# Notebook: a nanobody on the protein component of ribonuclease P

## The surface under the binder

The surface covered here is a shallow mix: strands offering greasy and proline-rich patches, helix residues carrying positive charge, and the target's flexible C-terminal tail along one edge. It belongs to the ribonuclease P protein component from Candidatus Uhrbacteria, possibly one domain of it. In bacteria this protein assists the RNA that trims precursor tRNAs. The binder is a nanobody (VHH), a single antibody domain that grips with three loops, CDR1 to CDR3, and some framework. Structures and outcomes alike are computed here, not measured.

Target sequence: MLTRPQRLVREEDFTRVYRRGRQARGGWLTLRVGPGLRGQTRFGIVVPNAVVARAVNRNRIRRQLRALIAHEFSTFPNGFDCIFQVHASPPRTMAEIKAEFMQVREKLNRHS

Starting binder sequence: EVQLVESGGGLVQAGGSLRLSCVASGIGANLDYMAWYRQPPGNERDWVATIWDDDTYYADSVKGRFTVSRDNAKNTLYLQMNSLEPEDTATYYCWDLFKQIWGQGTLVTVSS

The two are predicted to dock like this:
Amino acid sequence: MLTRPQRLVREEDFTRVYRRGRQARGGWLTLRVGPGLRGQTRFGIVVPNAVVARAVNRNRIRRQLRALIAHEFSTFPNGFDCIFQVHASPPRTMAEIKAEFMQVREKLNRHS
Amino acid sequence: EVQLVESGGGLVQAGGSLRLSCVASGIGANLDYMAWYRQPPGNERDWVATIWDDDTYYADSVKGRFTVSRDNAKNTLYLQMNSLEPEDTATYYCWDLFKQIWGQGTLVTVSS
């Protein structure tokens, strides 16, 4: 579970990551990483109504992504602001969600 | 593969200055998205500063005293540390964001 200090909440912080961040785009999920202004790395999750229409489904994908962040980014260094954005219909199973999550994280390791 | 090597650490009196170097080598090495961290004895690794393209960001505890810079011709990232205090005693590491690699660290000891 992500703690309150690990959550990106302020509009100006989202804007900075959108403006200055580098992104890795998958089939339905995009990860953006930008410079952080705080010591602890923070995470935001964006699930637009236009992409996932029902609230119960938006809340489910948010919970699944928070769990993956907590598990797979526990050793990620501090000092960054990260946004996970759902840009197309997500799959339903955790296994499929994890597969794309790991793919976009891995894309950050590419050369320059 | 990319390797990072820090140097320039040592013993310094409070109020003094040191300049740390982080040399990046290997195919694909660049200095565009890098950060400095420090690990005080017995503590976790804390974020110190980030260079992000042409922008720099600093932790509150070092702002105004530390400056990140780079020399692309030498593939070297620098951390200029002024007005050092005993609380700055730590092993200092550089980190490459997209390669996700650490250097080996260089020890800075600030005596009162």
């Amino acid at each position: 579970m992500l703690t309150r200090p690990q959550r990106l909440v302020r509009e100006e912080d989202f804007t900075r990551v959108y403006r200055r961040g580098r992104q890795a785009r998958g089939g339905w999920l995009t990860l953006r990483v930008g410079p952080g202004l705080r010591g602890q790395t923070r995470f935001g999750i964006v699930v637009p109504n236009a992409v996932v229409a029902r609230a119960v489904n938006r809340n489910r994908i948010r919970r699944q992504l928070r769990a993956l962040i907590a598990h797979e980014f526990s050793t990620f260094p501090n000092g960054f602001d990260c946004i996970f954005q759902v840009h197309a219909s997500p799959p339903r199973t955790m296994a499929e969600i994890k597969a794309e999550f790991m793919q976009v994280r891995e894309k950050l390791n590419r050369h320059s | 593969e990319v390797q990072l090597v820090e140097s320039g650490g040592g013993l310094v009196q409070a109020g003094g200055s040191l300049r740390l170097s982080c040399v990046a080598s290997g195919i694909g090495a660049n200095l565009d998205y890098m950060a400095w961290y420090r690990q005080p004895p017995g503590n976790e690794r804390d974020w110190v500063a980030t260079i992000w393209d042409d922008d720099t960001y600093y932790a509150d505890s070092v702002k105004g005293r530390f400056t990140v810079s780079r020399d692309n011709a030498k593939n070297t990232l620098y951390l200029q540390m002024n007005s050092l205090e005993p609380e700055d005693t730590a092993t200092y590491y550089c980190w490459d964001l997209f390669k996700q690699i650490w250097g080996q660290g260089t020890l800075v000891t600030v005596s009162s």

Numbering runs sequentially along each chain, so binder numbers may differ from standard antibody schemes.

In the starting model, the binder's Y33 (CDR1) reaches the target's R22. In CDR2, W52 lies over V33, G34, P35 and F80, D55 pairs with R20, and Y57 covers P35 and L37. In CDR3, W95 and L97 sit on the greasy patch around F80, F98 meets R22 and L108, and Q100 bonds to N109. Framework residues Y37, W47 and W102 fill in around P77 and N78.

## CDR1 and CDR2 over the arginines and P35

Round 1 is Y33→H/T50→Q/D55→N/Y57→Q. When these substitutions are introduced, the complex with the target is predicted to be far weaker, and the starting design stays the working design. No reliable placement emerges, so new contacts cannot be read. What is at stake is clear from the old ones: Y33 on R22, D55 in a salt bridge with R20, and Y57 against P35 and L37. Asparagine is neutral, so it cannot replace D55's charge pairing; that may contribute, but the four changes are not separated.

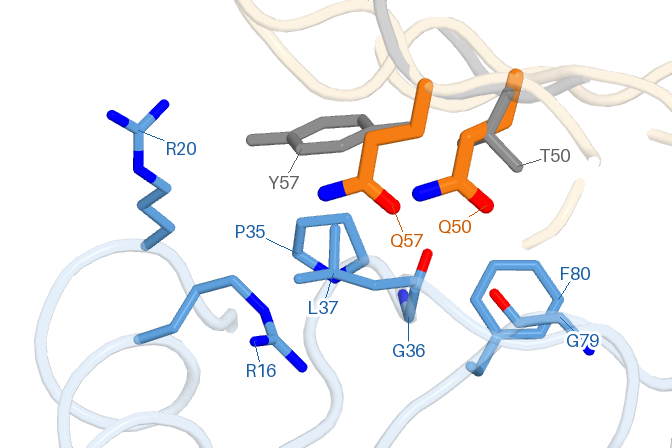
Y57→Q and T50→Q laid onto the earlier design's pose, with old side chains gray, new ones orange and target residues including R20, P35, L37 and F80 blue. Here and below, any dashes link polar atoms that lie close in one sampled model; some don't hold up in repeat predictions, and the text doesn't count them.

Round 2 is G28→K/N30→Q/Y33→P/L97→I. Scoring against the target places this variant far below the working design, which is kept; the prediction again lacks a dependable pose. G28 has no lasting contact and N30 only grazes the target's S112. Y33 and L97 matter more, the latter nestling among V33, F76 and F80. Proline cannot offer tyrosine's hydroxyl or ring to R22, a plausible part of the loss.

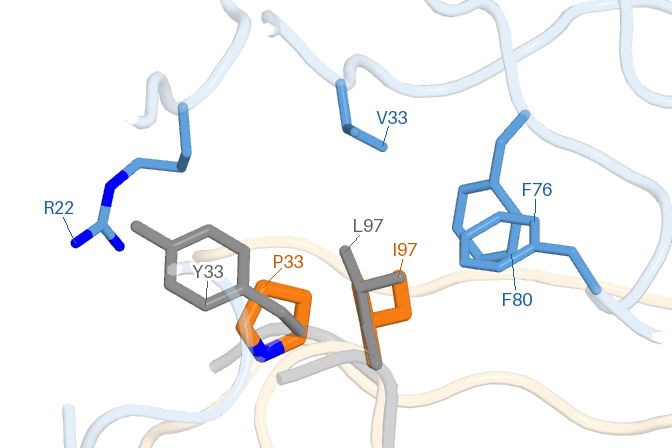
L97→I and Y33→P laid onto the earlier design's pose, near the target's R22, V33, F76 and F80.

Round 3 is Y57→M, alone. The modelled interaction between the target and this variant suffers, plainly though not drastically, and Y57 is retained. The methionine still touches P35 but loses L37. In CDR3, W95 leaves F80, L97 leaves V33, and Q100 gives up its hydrogen bond to N109, while F98 gains V33. Losing the aromatic ring probably costs some cover at this edge.

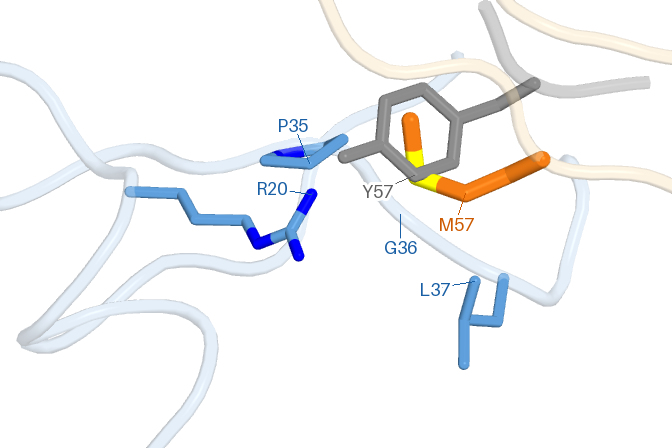
Y57→M beside the target's R20, P35, G36 and L37.

Round 4 is Y33→W, alone. The model says it leaves the interface with the target about as strong as before, so Y33 stays in the working design. Tryptophan keeps the packing on R22 but not tyrosine's hydrogen bond. Nearby, F98 trades L108 for H111. A large aromatic ring against the arginine seems enough to hold the balance.

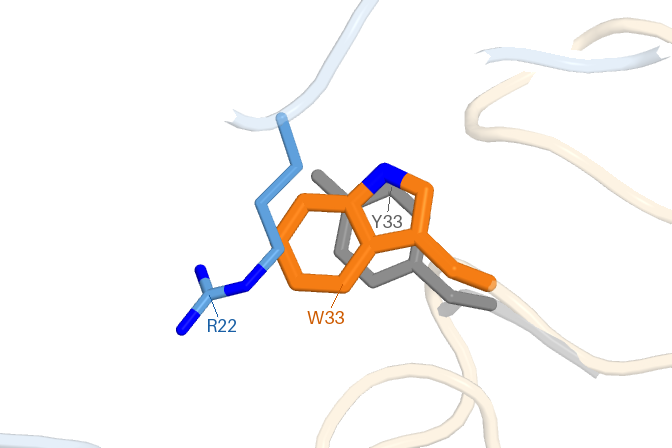
Y33→W at the target's R22.

## CDR3 over the greasy patch

Round 5 is W52→M/W95→I/F98→L/K99→T. Predicted binding by this variant trails that of the working design by a wide margin, and none of the changes is kept. The pose is too uncertain to interpret. In the working design, W52 spans V33 to P35 and F80 while its side chain bonds to R20's backbone, W95 covers P77 and F80, and F98 lies on R22 and L108. Three aromatic side chains vanish together, which probably removes much of the buried surface.

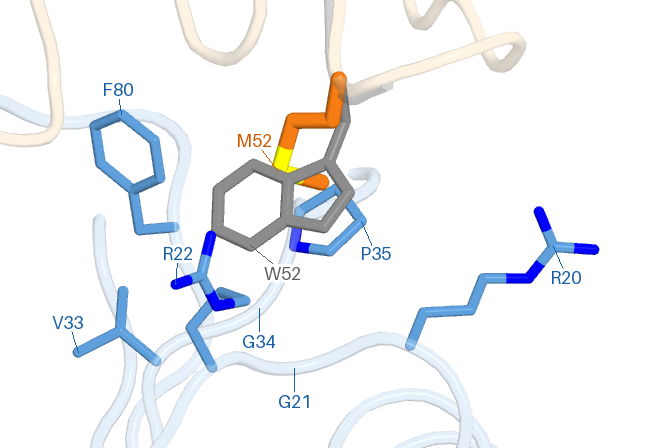
W52→M laid onto the earlier design's pose, near target residues including R20, V33, P35 and F80.

Round 6 is I27→L/Y33→H/Y57→H/F98→I. As for this combination, the binder ends up with far worse expected binding, and the working design is unchanged. No pose can be trusted. I27 has no steady contact to lose, whereas Y33, Y57 and F98 serve R22, the P35–L37 edge, and R22 with L108. Histidine is smaller and more polar than tyrosine, so it may cover these surfaces less well, but the result belongs to the whole set.

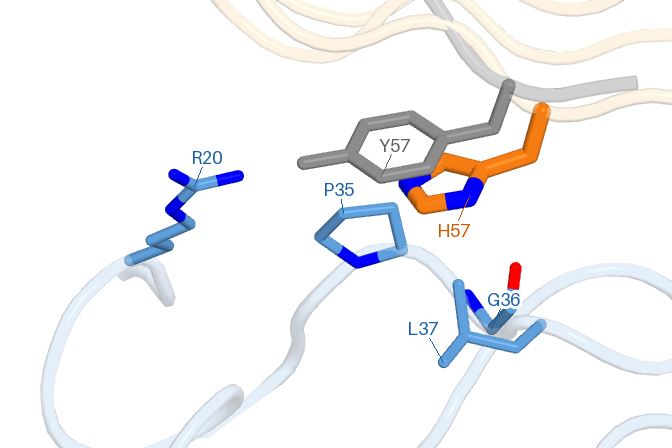
Y57→H near the target's R20, P35, G36 and L37.

Round 7 is W95→M/F98→S/K99→H/Q100→T. When the four are introduced, the complex with the target is computed to be far weaker, so they are dropped. The model gives no firm placement. W95 had covered P77 and F80, F98 had covered R22 and L108, and Q100 had bonded to N109; K99 only brushed S112. Serine is small and polar, a likely poor stand-in for phenylalanine's broad contact.

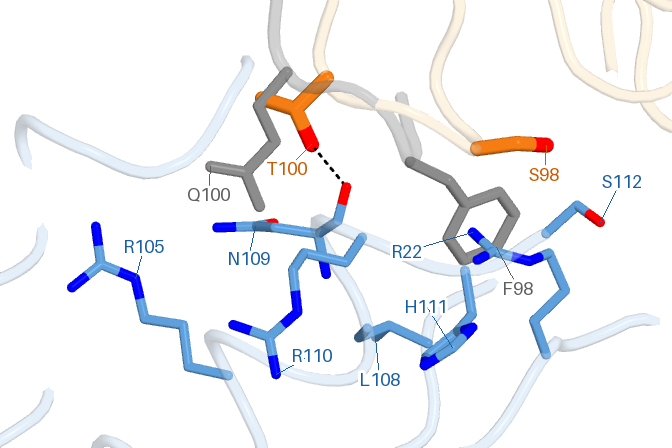
F98→S and Q100→T near target residues including R22, R105, L108 and N109.

## R22, shared by CDR1 and CDR3

Round 8 is Y33→R, alone. Scoring of this variant against the target places it above the working design, and R33 is carried forward. This prediction is not obvious from charge: R33 sits close to R22, positive beside positive, and tyrosine's hydrogen bond is gone. The whole pose shifts, however. The side chain of framework Y37 leaves P77 and N78 and bonds instead to the backbones of G39 and G79. Those new contacts may compensate, but they do not fully explain the gain.

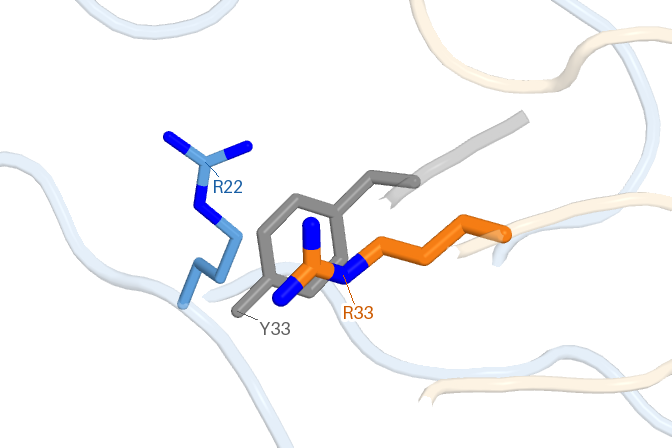
Y33→R at the target's R22.

Round 9 is D55→E/L97→F/F98→D/Q100→Y. The modelled interaction between the target and this variant benefits, and all four substitutions join R33 in the working design. E55 keeps the salt bridge with R20. F97 now spans R22, V33, F80 and L108, with its backbone bonded to N109, where L97 had reached only G79 and F80. D98 forms a salt bridge with R22, and Y100 packs on F76, P77 and N109 while bonding to R105. The pose shifts again, returning Y37 to P77 and N78. An acid facing R22 is a sensible match of charge, though the round does not isolate it.

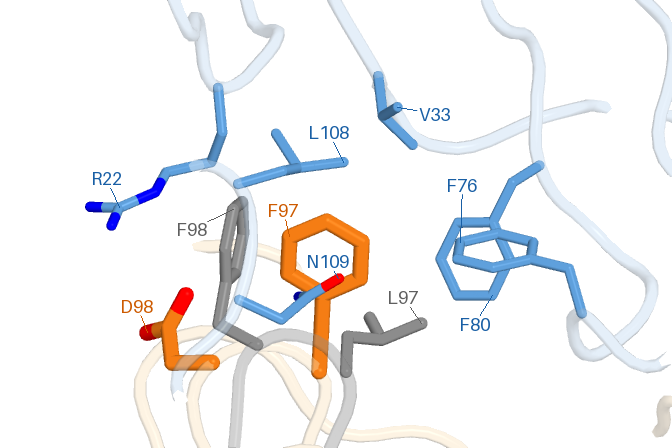
L97→F and F98→D, with the old binder laid onto the new pose, near the target's R22, V33, F76, F80, L108 and N109.

Round 10 is F97→L/D98→W/K99→R/Y100→R. The model says this set weakens the interface with the target severely, and the working design stands. There is no dependable new pose. The old contacts at risk are F97's broad greasy cover, D98's salt bridge with R22 and Y100's bond to R105. Arginine at 100 would bring positive charge toward a positive neighbor, a likely drawback.

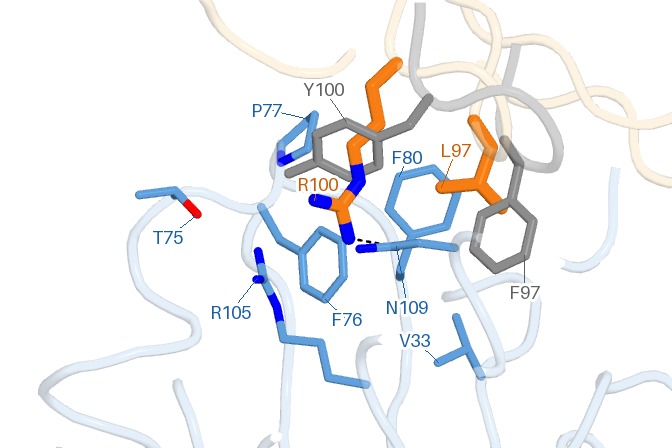
F97→L and Y100→R near target residues including V33, F80, R105 and N109.

Round 11 is R33→Y/F97→L/D98→W/Y100→R. Predicted binding by this variant trails that of the working design by far, so it is set aside. Here the contacts are visible, in a shifted pose. Y33 only grazes R22, L97 shrinks back to G79 and F80, and R100 retains P77 alone. W98 packs widely, over R22, V33, F80, L108 and S112, yet it has no charge to pair with R22. Its added contact evidently does not offset the other changes in the model.

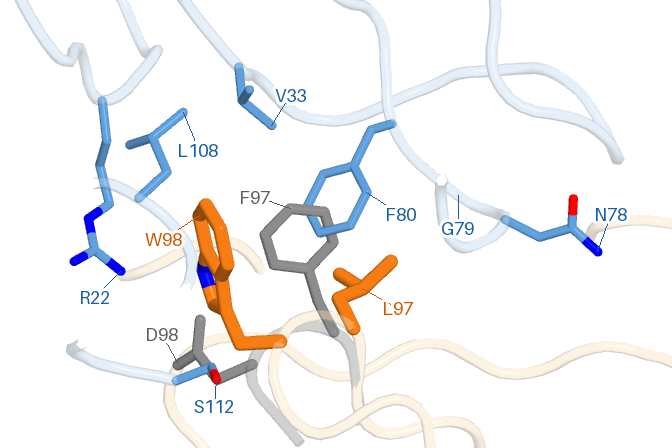
F97→L and D98→W, with the old binder laid onto the new pose, near target residues including R22, V33, F80 and L108.

## CDR1 beside the CDR3 tip

Round 12 is D32→N, alone. The binder ends up with far worse predicted binding, and D32 remains. Neither side chain at this CDR1 position has a steady contact with the target. The losses lie elsewhere: W52 leaves R22, W95 leaves F80, and F97 leaves L108. The contacts do not show why so small a change has this effect; an indirect influence on the binder's own loops is possible.

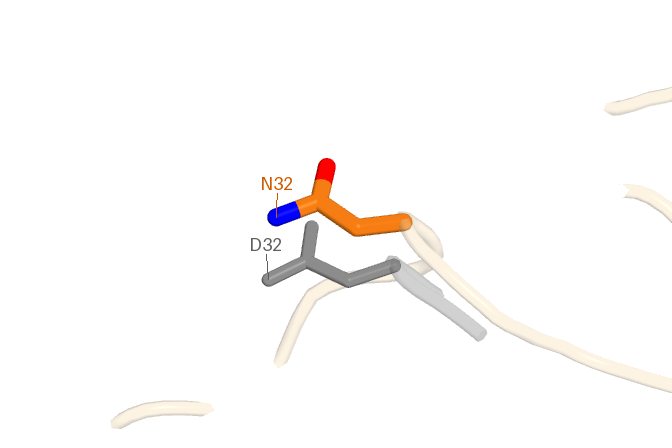
D32→N in CDR1, with no target residue close enough to be drawn.

Round 13 is R33→Y/D98→W/K99→R/Y100→R. When these are introduced, the complex with the target is modelled as weaker, and the working design does not change. Y33 packs on R22, and W98 covers R22, R110 and H111 without D98's salt bridge. R100 holds F76 and N109 but sits near R105 with the same charge. F97 also loses its backbone bond to N109. Swapping an acid for a neutral ring and adding positive charge both look unhelpful beside these arginines.

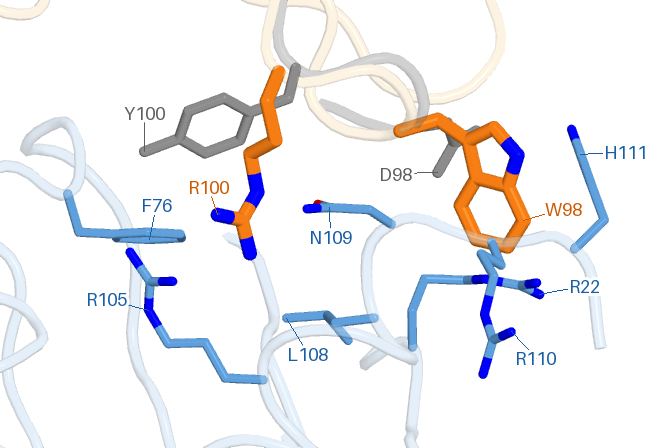
Y100→R and D98→W near target residues including R22, R105, N109 and R110.

Round 14 is D54→E/E55→R/D98→N/Y100→F. Scoring against the target places this variant far below the working design, which is retained. R55 has no steady contact where E55 had paired with R20. N98 keeps a hydrogen bond to R22 but not the salt bridge, and F100 moves to L108, without tyrosine's bond to R105. The shifted pose also costs framework contacts at P77 and N78. Losing two negative charges opposite arginines is a reasonable partial explanation.

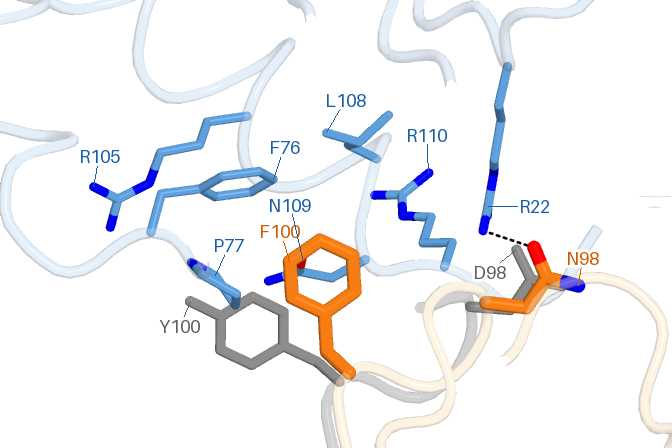
Y100→F and D98→N near target residues including R22, P77, R105 and N109.

Round 15 is D32→N/R33→Y/D54→G/Y100→L. The modelled interaction between the target and this variant benefits, and the four substitutions enter the working design. N32 and G54 make no steady contact. Y33 packs on R22, and L100 keeps N109 but gives up F76, P77 and the bond to R105. D98 gains a side-chain bond to R110's backbone. Removing R33's like charge beside R22 may help, although round 8 shows that such a charge is no bar by itself. D32→N failed alone, so its effect depends on its companions.

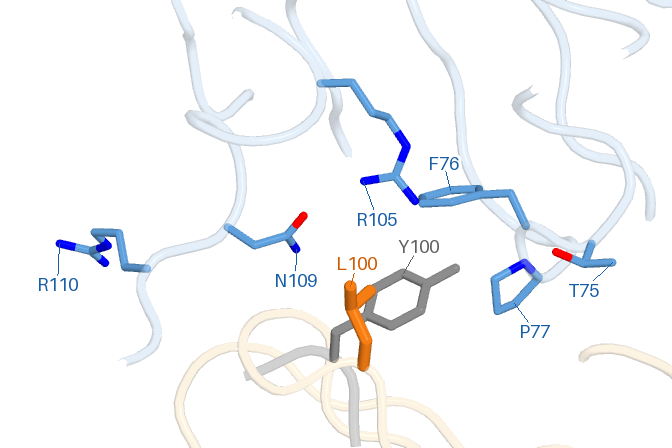
Y100→L near target residues including F76, P77, R105 and N109.

## The CDR2 rim and the CDR3 tip

Round 16 is Y57→L, alone. The model says it greatly weakens the interface with the target, so Y57 remains. Leucine still packs on both P35 and L37, so the direct contacts do not account for the drop. At a distance, D98 loses its contacts with R110. As with methionine in round 3, a greasy side chain without the aromatic ring seems an inadequate replacement.

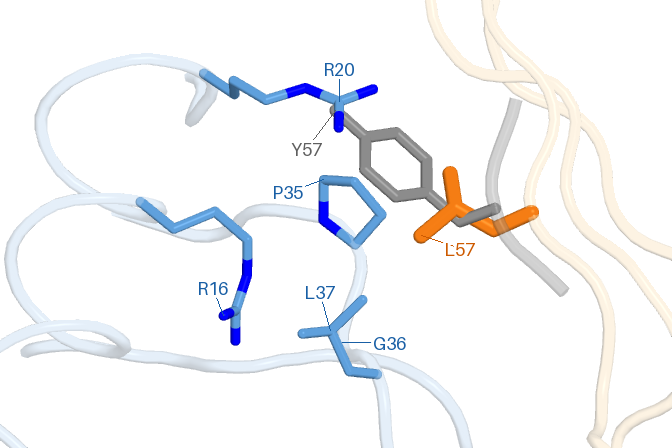
Y57→L near target residues including R20, P35 and L37.

Round 17 is Y33→F/D53→S/Y57→V/L100→W. Predicted binding by this variant trails that of the working design by a large margin, and nothing is carried forward. F33 still packs on R22, V57 still meets P35 and L37, and W100 even adds F76 and P77 to N109. Against that, residue 53 loses its backbone bond to R20, F97 its backbone bond to N109, and D98 its bond to R110's backbone. Extra greasy contact at 100 may not repay these polar losses.

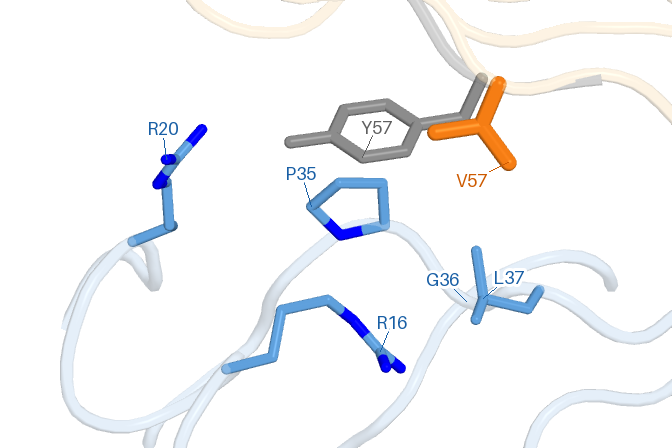
Y57→V near target residues including R20, P35 and L37.

Round 18 is T50→Y/D53→N/F97→M/K99→A. The binder ends up with far worse expected binding, and the working design stays put. Y50 gains P35, F80 and a bond to G79's backbone. N53 has no steady contact, M97 drops R22 and the backbone bond to N109, and A99 is too short to keep K99's packing on H111. W47 also leaves R38, N78 and G79. A bulky residue at 50 may disturb its neighbors, but the round cannot single it out.

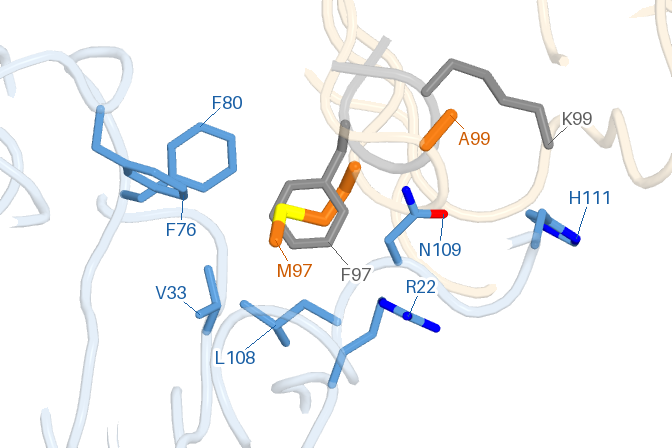
F97→M and K99→A near target residues including R22, V33, F80 and H111.

Round 19 is D53→R/E55→D/D98→Q/L100→N. When these are introduced, the complex with the target is predicted to be weaker, and the working design is kept. D55 holds a salt bridge with R20, but R53 puts like charge beside that same arginine. Q98 packs on R22 without the salt bridge, and N100 still touches N109. Replacing two acids near arginines is the likeliest weakness.

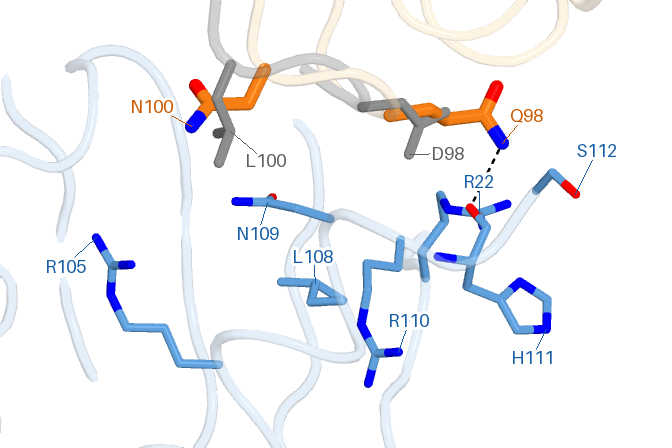
D98→Q and L100→N near target residues including R22, R105, N109 and R110.

## The finished interface

The best design overall is the one adopted in round 15. It is predicted to bind far better than the start, with a confident modelled interface. It differs from the start by D32→N, D54→G, D55→E, L97→F, F98→D and Q100→L; position 33 is tyrosine again.

Final binder sequence: EVQLVESGGGLVQAGGSLRLSCVASGIGANLNYMAWYRQPPGNERDWVATIWDGETYYADSVKGRFTVSRDNAKNTLYLQMNSLEPEDTATYYCWDFDKLIWGQGTLVTVSS

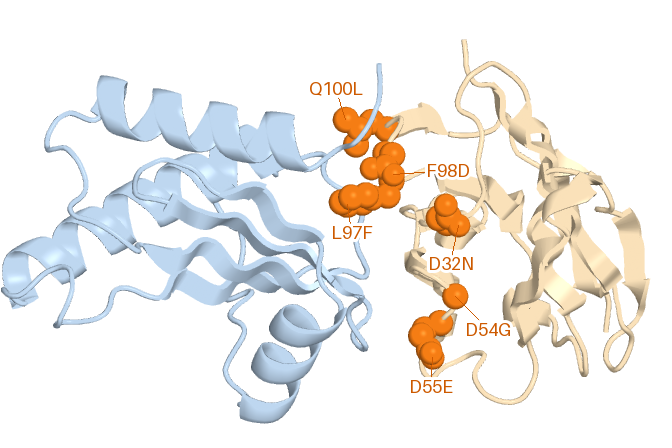
The whole final complex, with the target pale blue, the binder pale orange and the side chains that differ from the start as orange spheres.

## What this target wants from a binder

The predictions favor negative charge opposite the target's arginines. An acid at 98 pairs with R22; the neutral replacements W, N and Q all came in weaker combinations. At 55, aspartate and glutamate can both serve R20, while arginine appeared in a far weaker set. Aspartate at 53 is best kept, since its backbone bonds to R20 and every set replacing it fell.

They also favor broad aromatic cover. Y57 is the clearest case: methionine and leucine each lose on their own. F97 suits the patch of V33, F80 and L108, and sets shrinking it to leucine or methionine fared worse. W52 and W95 look worth keeping, though they were changed only in groups.

Position 33 is more forgiving: tyrosine and tryptophan rank alike, and arginine helped in the starting context. Position 100 accepts tyrosine or leucine in improved sets, but arginine, near R105, appears only in weaker ones. Position 32 is a caution, because its effect changes with the residues around it.

The main things to avoid, then, are added positive charge near R20 and R105, loss of the acid facing R22, and trimming of the aromatic residues over P35 and F80. More contact alone is not a reliable guide: several variants gained packing and were still predicted to bind worse.